# Mutating a nanobody against a CENP-V/GFA domain protein

The surface covered by this nanobody, on a CENP-V/GFA domain-containing protein from Aulographales, combined aromatic and aliphatic side chains from strands and a loop with polar groups near the C-terminus. All structures and binding changes described here were predicted by computer, and none was measured in the laboratory.

Target sequence: MSEQKHEPVLPAEDPDAPKYTYTGNCHCAANVFTADFTSGPNEGAQATCCNCSICSKNGDHFVYTKDANVTFLKGGIDNGLTKYEFGPKRIAHYFCPTCGTSMCARSVDPTFFPGMTALNVRAFKDIDMQAVALRQVNGKAHGDPYPH

Starting nanobody sequence: EVQLVESGGGLVQAGDSLRLSCTASGRLSGNRADAWFRQAPGKEREFVSVIMAALGVTDYADSVRGRFSISADSAKNTVYLQMNSLKPEDTAVYYCAVDQFLPFFFARLAEVYDHWGQGTQVTVSS

This is the structural model for those sequences.
């Protein structure tokens, strides 16, 4: 068998450009988004499962992309989701005030990963949760104590 | 197997600049984090900087922000740490590290990094 060099498929000359689009919504569908990934949860990206207080209560399983790769078709960060901050208020969590679905989180600290969105994979439509690899992270050990 | 080799350490005077390099070999995902940590004698290893080059994302410890700059050359599988305005408290062994599974908000935690270099000594004299 000959070794064959693969030529890039034009016009995608940026190997890091997002290739996969996911759609998600809260249970009541007041908030609907698309999110683009270079590699999404069904393409091998690990979803982060943190044991910190908020993530434990929400059941968040986060995958990450840039803010620019997340588009809300209905509702969203400024228009339909409720922002929740606690403790040092570095990370804001966003949930639907009508149905309670935990949708995403973003840094509100300009010195800490600005422009990144953590998306709860449980909000993705038609996600194959059995294909999602989980990464356990001990966030409880590294944050300020939170009594609840 | 991923192997990381640091270079560029040395003895310099306060106010000088130094550039560290970390070259990786083996199979590496483009969607990874490349980080620098440092450890002074008798102290715990501490985060210095991280780059997730595929996403154009960087982060710095507060103690080095504005003085240090991290960059990557993906064609050479090499990550650089440009250290300007060096101070005696920057004296440490500097380690590069890789997480092949993007750590994002957890990038400052040494425990998420699977691969580490042997370290290169940086000594800043007054």
């Amino acid at each position: 068998m000959s070794e064959q060099k693969h030529e890039p498929v034009l016009p995608a000359e940026d190997p890091d450009a997002p290739k996969y689009t996911y759609t998600g919504n809260c249970h009541c569908a007041a908030n609907v988004f698309t999110a683009d990934f270079t590699s999404g949860p069904n393409e091998g990206a690990q979803a982060t499962c943190c044991n910190c207080s908020i993530c434990s209560k929400n059941g968040d399983h986060f995958v990450y992309t840039k803010d620019a790769n997340v588009t809300f078709l209905k509702g969203g960060i400024d228009n339909g989701l409720t922002k929740y901050e606690f403790g040092p208020k570095r990370i804001a969590h966003y949930f639907c005030p009508t149905c309670g679905t935990s949708m995403c989180a973003r840094s509100v600290d300009p010195t800490f990963f600005p422009g990144m969105t953590a998306l709860n994979v449980r909000a993705f439509k038609d996600i194959d949760m059995q294909a999602v690899a989980l990464r356990q992270v001990n966030g409880k050990a590294h944050g300020d104590p939170y009594p609840h | 197997e991923v192997q990381l080799v640091e270079s560029g350490g040395g003895l310099v005077q306060a106010g000088d600049s130094l550039r560290l390099s970390c070259t990786a070999s083996g199979r590496l995902s483009g969607n990874r984090a490349d980080a620098w940590f440092r450890q002074a004698p008798g102290k715990e290893r501490e985060f210095v900087s991280v780059i997730m080059a595929a996403l154009g994302v960087t982060d710095y410890a507060d103690s080095v922000r504005g003085r240090f700059s991290i960059s990557a050359d993906s064609a050479k599988n090499t990550v650089y740490l440009q250290m300007n305005s060096l101070k005696p408290e920057d004296t440490a062994v500097y380690y590069c590290a890789v997480d092949q599974f993007l750590p994002f908000f957890f990038a400052r935690l040494a425990e998420v990094y699977d691969h580490w270099g042997q370290g290169t000594q940086v000594t800043v004299s007054s």

Residues are numbered sequentially along each chain, without an antibody numbering scheme. In the starting model, the nanobody's CDR3 loop lay across target Tyr64, Phe112 and Phe113 and extended to Arg135 and His142, while CDR2 met target Lys66, Phe113 and Met116. Each variant was compared with the template, meaning the best design up to that point. All mutations were in the nanobody.

1. G56D, F101L and F105L together were computed to be unfavorable. In CDR3, Leu105 still rested on target Tyr64, Phe112 and Phe113 but no longer reached Ile91, while Leu101 kept target Gln46 and added Arg135. Asp56 in CDR2 only grazed target Lys66, as the glycine had. Poorer filling around position 105 was a plausible cause, although three simultaneous mutations could not be told apart.

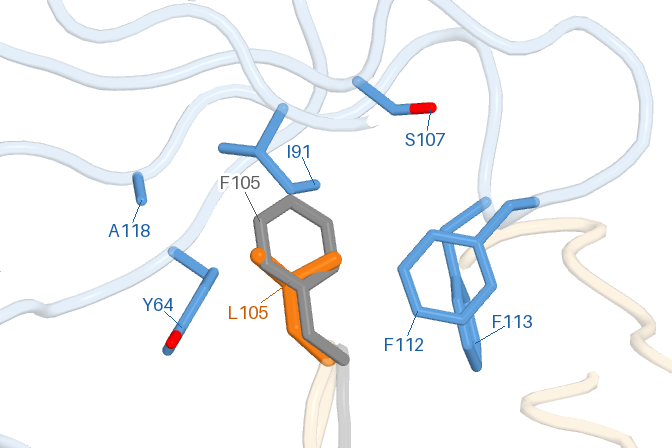
F105L beside target Tyr64, Ile91, Phe112 and Phe113, with the old side chain gray, the new one orange and target residues blue. Dashes in these pictures mark polar contacts in a single prediction; some don't hold up in repeat predictions, and the text doesn't count them.

2. F105P alone was also computed to be unfavorable. Proline retained target Tyr64 and Phe112 but gave up Ile91 and Phe113. The nanobody shifted, bringing its Leu55 against target Met116 and letting its Phe104 touch Phe113 and form a backbone hydrogen bond to Tyr64. These gains apparently could not replace a large aromatic ring, and proline may also have constrained the loop.

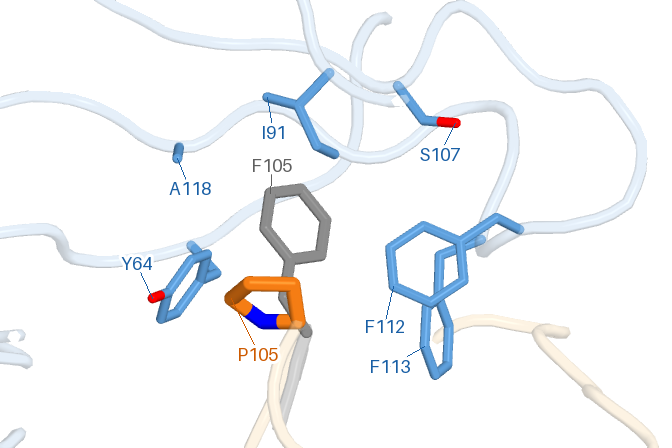
F105P with target Tyr64, Ile91, Phe112 and Phe113.

3. For F106G, the computed effect was unfavorable. This CDR3 phenylalanine had lain against target Thr48, Cys50 and Val137, whereas glycine made no lasting contact. The binding orientation changed, and nanobody Val112 settled against target Arg135. Removing the side chain altogether probably cost both an attachment point and some loop rigidity, since glycine allows the backbone unusual freedom.

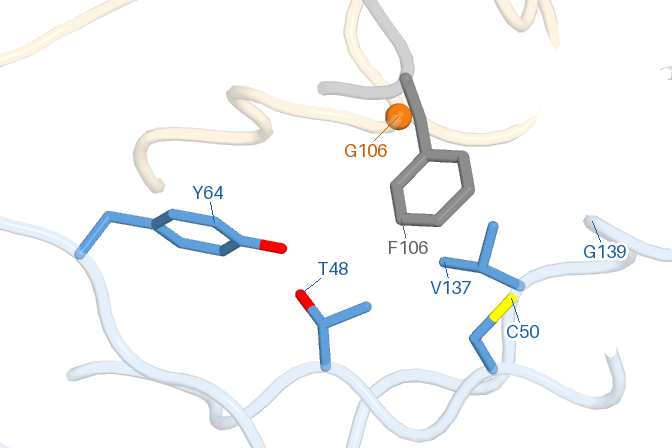
F106G with target Thr48, Cys50 and Val137.

4. The combination of A54K, E111L and V112Q was computed to be unfavorable. In CDR2, Lys54 formed a salt bridge with target Asp16, which alanine had only brushed. In CDR3, Gln112 kept the backbone hydrogen bond to target Arg135 and added contact with Val137. Leu111, however, lost the glutamate's hydrogen bond to target His142 and found no other partner, the most visible loss in this variant.

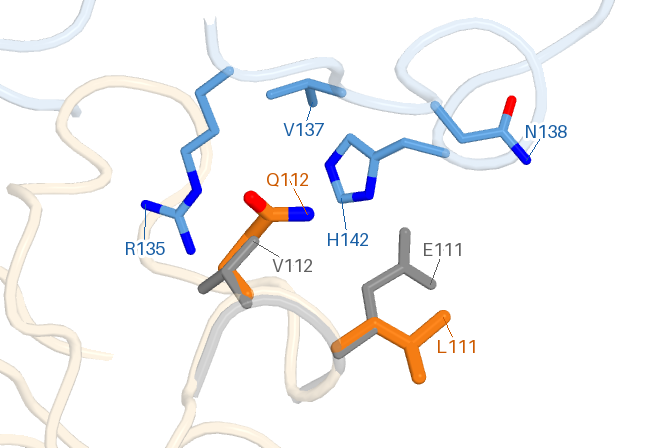
V112Q and E111L with target Arg135, Val137, Asn138 and His142.

5. V112Q on its own was computed to be neutral. Glutamine preserved the backbone hydrogen bond to target Arg135 and added a second hydrogen bond to the same residue, perhaps only replacing one it would otherwise make with water. This suggested that the previous penalty involved A54K, E111L or the combination. The template remained the starting design.

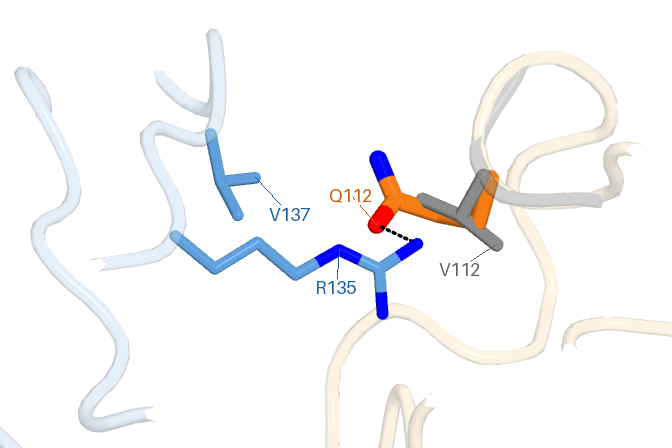
V112Q with target Arg135 and Val137.

6. With F105H, the computed change was unfavorable. Histidine stayed against target Tyr64, Phe112 and Phe113 but, like leucine and proline, fell short of Ile91. An aromatic ring as such was therefore not enough. The smaller, more polar imidazole seemed a poorer match for this hydrophobic cluster than the phenyl ring.

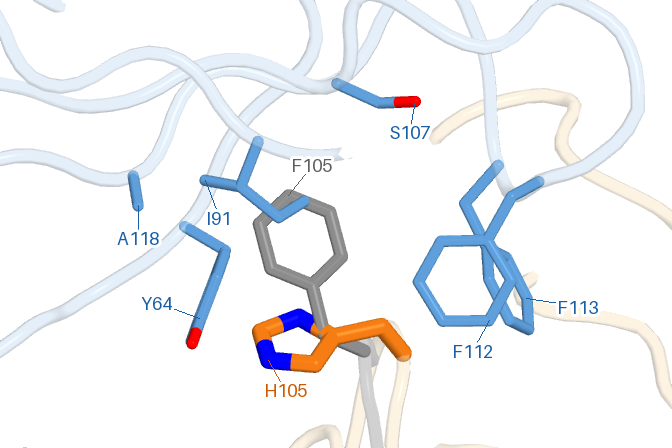
F105H with target Tyr64, Ile91, Phe112 and Phe113.

7. P103L, F105I and L109P, all in CDR3, were together computed to be strongly unfavorable. In the template, Pro103 had lightly touched target Arg135, Phe105 had occupied the hydrophobic cluster, and Leu109 had leaned on target His142. The variant could not be placed reliably on the target, so its contacts could not be read. Removing one proline and adding another may have reshaped the loop just as it lost the ring at 105.

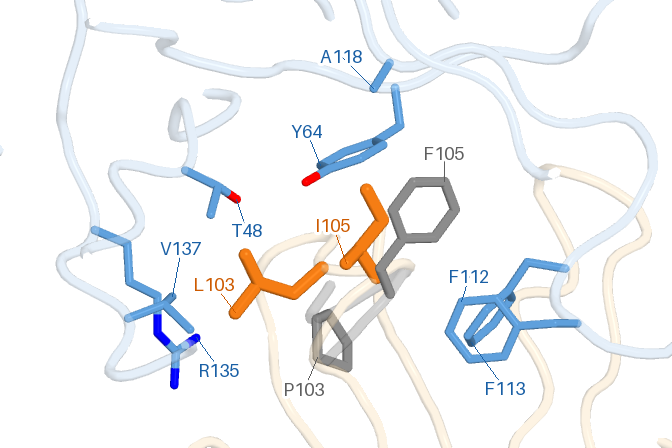
F105I and P103L with target Tyr64, Phe112, Phe113 and Arg135.

8. G30R was computed to be favorable. Gly30 in CDR1 had made no persistent contact, whereas arginine lay against target Pro15 and formed a salt bridge with Asp16. Its long side chain and positive tip probably suited this acidic N-terminal loop, extending the interface without sacrificing an existing contact. This variant became the template.

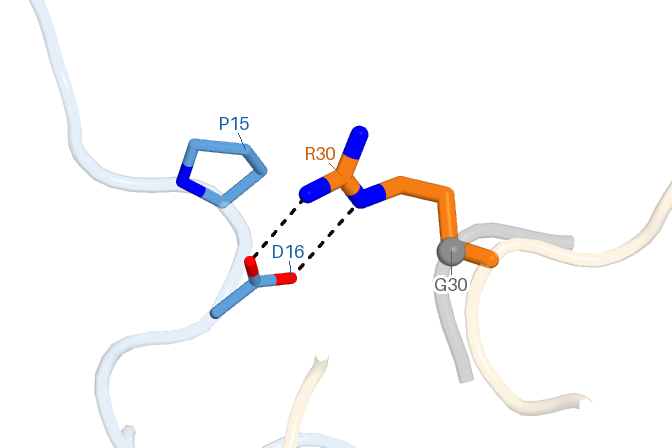
G30R with target Pro15 and Asp16.

9. For F104V, the computed effect was favorable. Valine kept the phenylalanine's contacts with target Tyr64 and Met116 and added Phe113. Nearby, nanobody Leu55 gained target Met116, and nanobody Phe105 gained target Ser107 and Met116. A compact hydrophobic residue at this CDR3 position may have let its neighbors sit more closely against the surface. F104V joined G30R in the template.

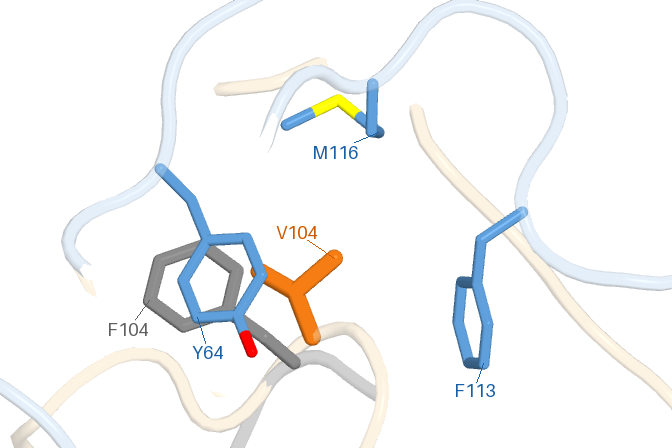
F104V with target Tyr64, Phe113 and Met116.

10. L109F made no appreciable computed difference. The larger CDR3 side chain kept target His142 and spread onto Val137 and Gly139, and nanobody Asn31 gained target Thr38. Meanwhile, nanobody Phe105 lost target Met116, and nanobody Glu111 lost a hydrogen bond to the backbone of target Asn138. Gains and losses appeared to cancel, and leucine stayed.

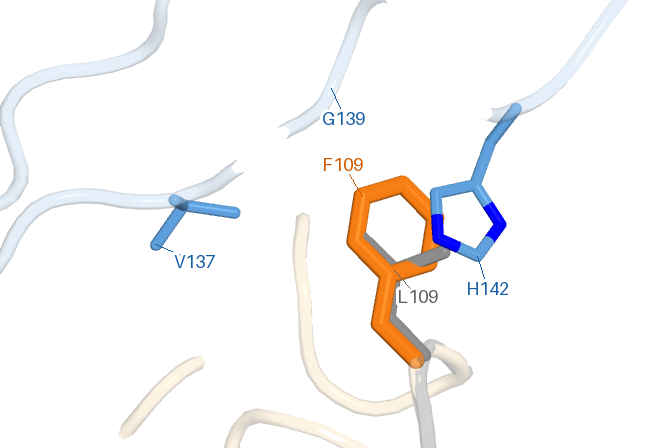
L109F with target Val137, Gly139 and His142.

11. D59L was likewise computed to be neutral. Aspartate in CDR2 had touched target Phe113, and leucine reached both Phe112 and Phe113, a seemingly natural match for two aromatic rings. Yet nanobody Val50 lost target Phe113, and nanobody Phe105 lost target Ser107 and Met116. Packing seemed to have been redistributed rather than improved, and the mutation was dropped.

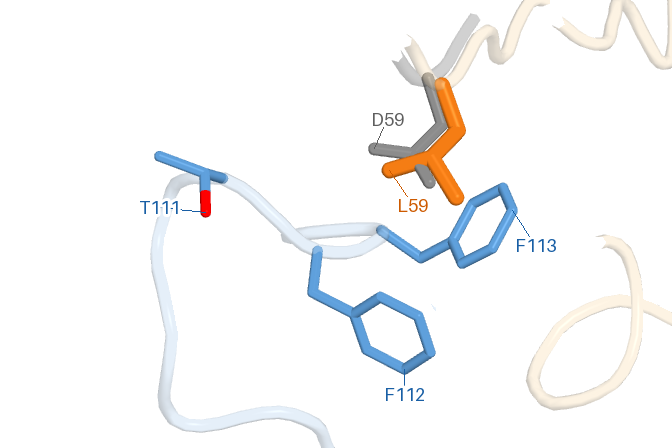
D59L with target Thr111, Phe112 and Phe113.

12. F101Y left the computed binding essentially unchanged. Tyrosine rested on target Gln46 just as phenylalanine had, and its hydroxyl found no hydrogen-bond partner on the target. The only addition was a contact between nanobody Asn31 and target Thr38. This CDR3 position apparently tolerated the polar group without profiting from it, so the template kept phenylalanine.

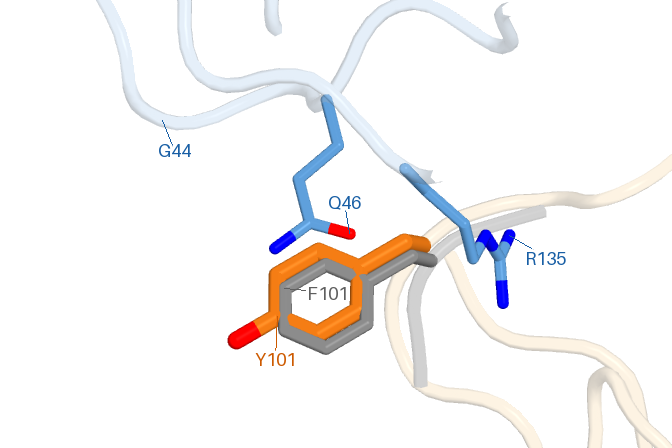
F101Y with target Gly44, Gln46 and Arg135.

13. The computed effect of E111Y was neutral. Glutamate had hydrogen-bonded to target His142 and the backbone of Asn138. Tyrosine kept the Asn138 bond and packed against both residues, while target Phe113 gained nanobody Arg108 but lost Val57 and Val104. Unlike the earlier leucine, tyrosine remained engaged with the target, which may explain why it was tolerated. It was not carried forward.

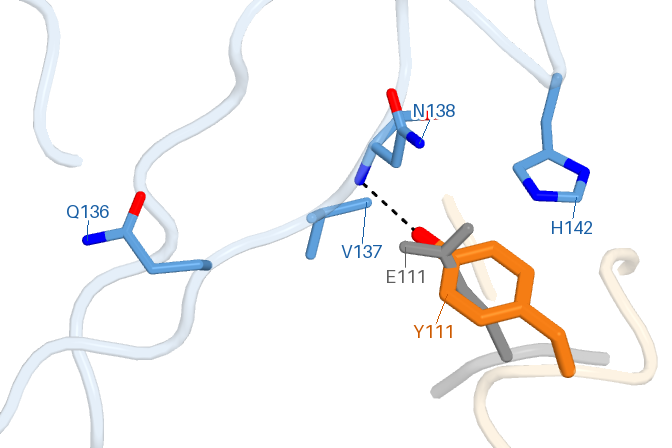
E111Y with target Val137, Asn138 and His142.

14. R30T, F101V and V104T together were computed to be neutral. Thr30 gave up the salt bridge to target Asp16, Thr104 kept only Tyr64, and Val101 added Arg135 to its Gln46 contact. Nanobody Met52, Leu55 and Asp59 gained target Met116, Thr65 and Phe112, respectively, while backbone hydrogen bonds to target Lys66 and Arg135 disappeared. The contacts did not clearly explain why so many losses were tolerated. The template was retained.

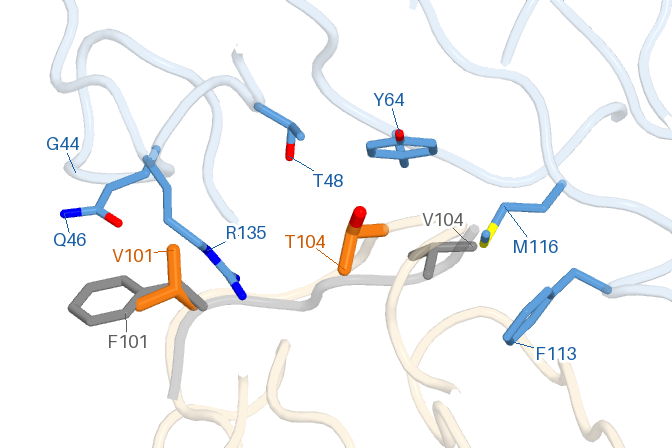
V104T and F101V with target Gln46, Tyr64, Phe113, Met116 and Arg135.

15. A54R, F106S and V112I were jointly computed to be favorable. Where alanine had only rested on target Asp16, Arg54 also hydrogen-bonded to the backbone of Pro15 and Asp16 and touched Thr38, despite lying near the positive Lys19. Ser106 lost target Thr48 and Cys50 but, unlike glycine, held Val137. Ile112 kept the backbone bond to target Arg135 and packed against Arg135 and Val137. Elsewhere, nanobody Arg30 gained a bond to the Pro15 backbone and Glu111 packed against His142, while the Leu55 contact with target Met116 and the Glu111 bond to Asn138 were lost. Gains at both ends of the interface may have outweighed the missing ring, but no single mutation could be credited. All three entered the template.

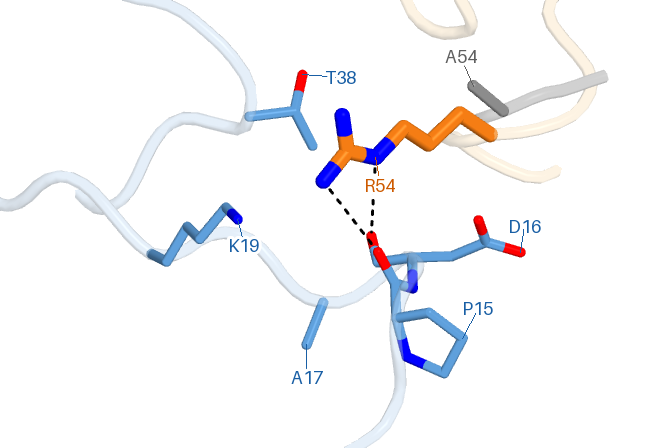
A54R with target Pro15, Asp16, Lys19 and Thr38.

16. N31D produced no notable computed change. Asparagine in CDR1 had hydrogen-bonded to target Thr38 and packed against Thr38 and Ser39, whereas aspartate hydrogen-bonded to both with less packing. Nanobody Glu111 regained its Asn138 bond but packed less against His142, and Arg30 lost its Pro15 backbone bond. The two target hydroxyls seemed to accept either polar partner, and asparagine stayed.

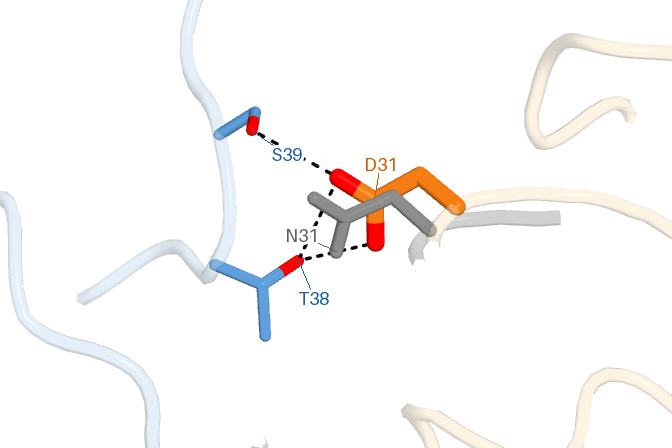
N31D with target Thr38 and Ser39.

17. The set R30F, G56W and F105Y was computed to be strongly unfavorable. Phe30 lost all of arginine's contacts with target Pro15 and Asp16, and nanobody Arg54 also loosened its hold there. Trp56, replacing a glycine that had grazed target Lys66, lay on Leu10, Ala12 and Glu13, and nanobody Ile51 gained Leu10. Tyr105 kept much of the hydrophobic packing but exchanged packing on target Arg106, Ser107 and Met116 for hydrogen bonds to the backbone of the latter two. Disruption at the N-terminal loop or the cost of burying a hydroxyl could have contributed, and neither was isolated.

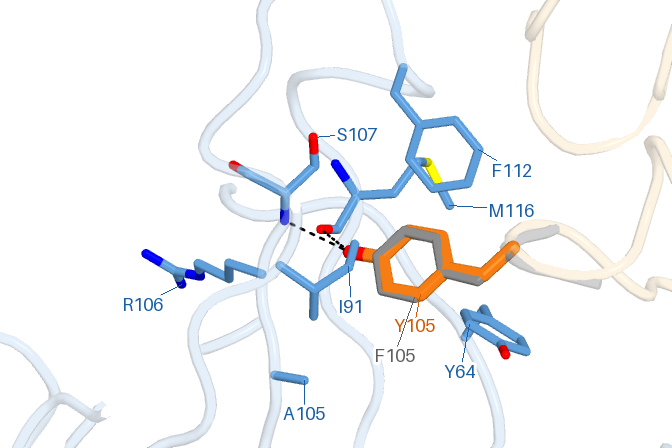
F105Y with target Tyr64, Ile91, Ser107, Phe112 and Met116.

The best design overall was variant 15, carrying G30R, A54R, F104V, F106S and V112I. It was computed to be much more favorable than the starting nanobody, and its interface was predicted with confidence.

Final nanobody sequence: EVQLVESGGGLVQAGDSLRLSCTASGRLSRNRADAWFRQAPGKEREFVSVIMARLGVTDYADSVRGRFSISADSAKNTVYLQMNSLKPEDTAVYYCAVDQFLPVFSARLAEIYDHWGQGTQVTVSS

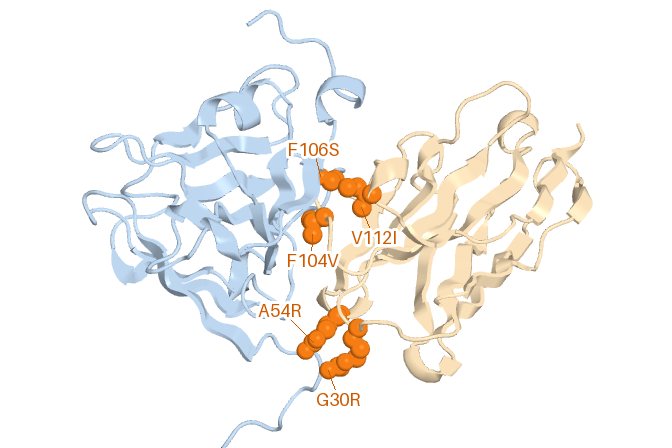
The final complex, with the target pale blue, the nanobody pale orange and side chains that differ from the start as orange spheres.

The predictions favored an interface centered on nanobody Phe105, set among target Tyr64, Ile91, Phe112, Phe113 and Met116. Every variant that replaced it was computed to be unfavorable, including the single mutations to proline and histidine. Beside it, compact valine was preferred to phenylalanine at 104, while nanobody Val50, Met52, Val57, Ala107 and Arg108 surrounded target Phe113.

At the target's Pro15 and Asp16, the predictions favored long, positive hydrogen-bond donors. Arginine at nanobody position 30 helped on its own, although one combination tolerated threonine there. Arginine at 54 was supported only as part of a set, and lysine there belonged to an unfavorable one.

Toward the target's C-terminus, the favored design paired Asp99 with target Arg135, placed Ser106 and Ile112 against Val137, and met His142 with Leu109 and Glu111. Position 106 could do without its ring in that context, while 111 appeared to need a residue that stayed engaged, such as glutamate or tyrosine. Larger side chains at 59, 101 and 109 brought no predicted gain. The predictions argued against replacing Phe105 or putting glycine at 106, and, less directly, against moving prolines within CDR3 or introducing aromatic residues at 30 and 56 together.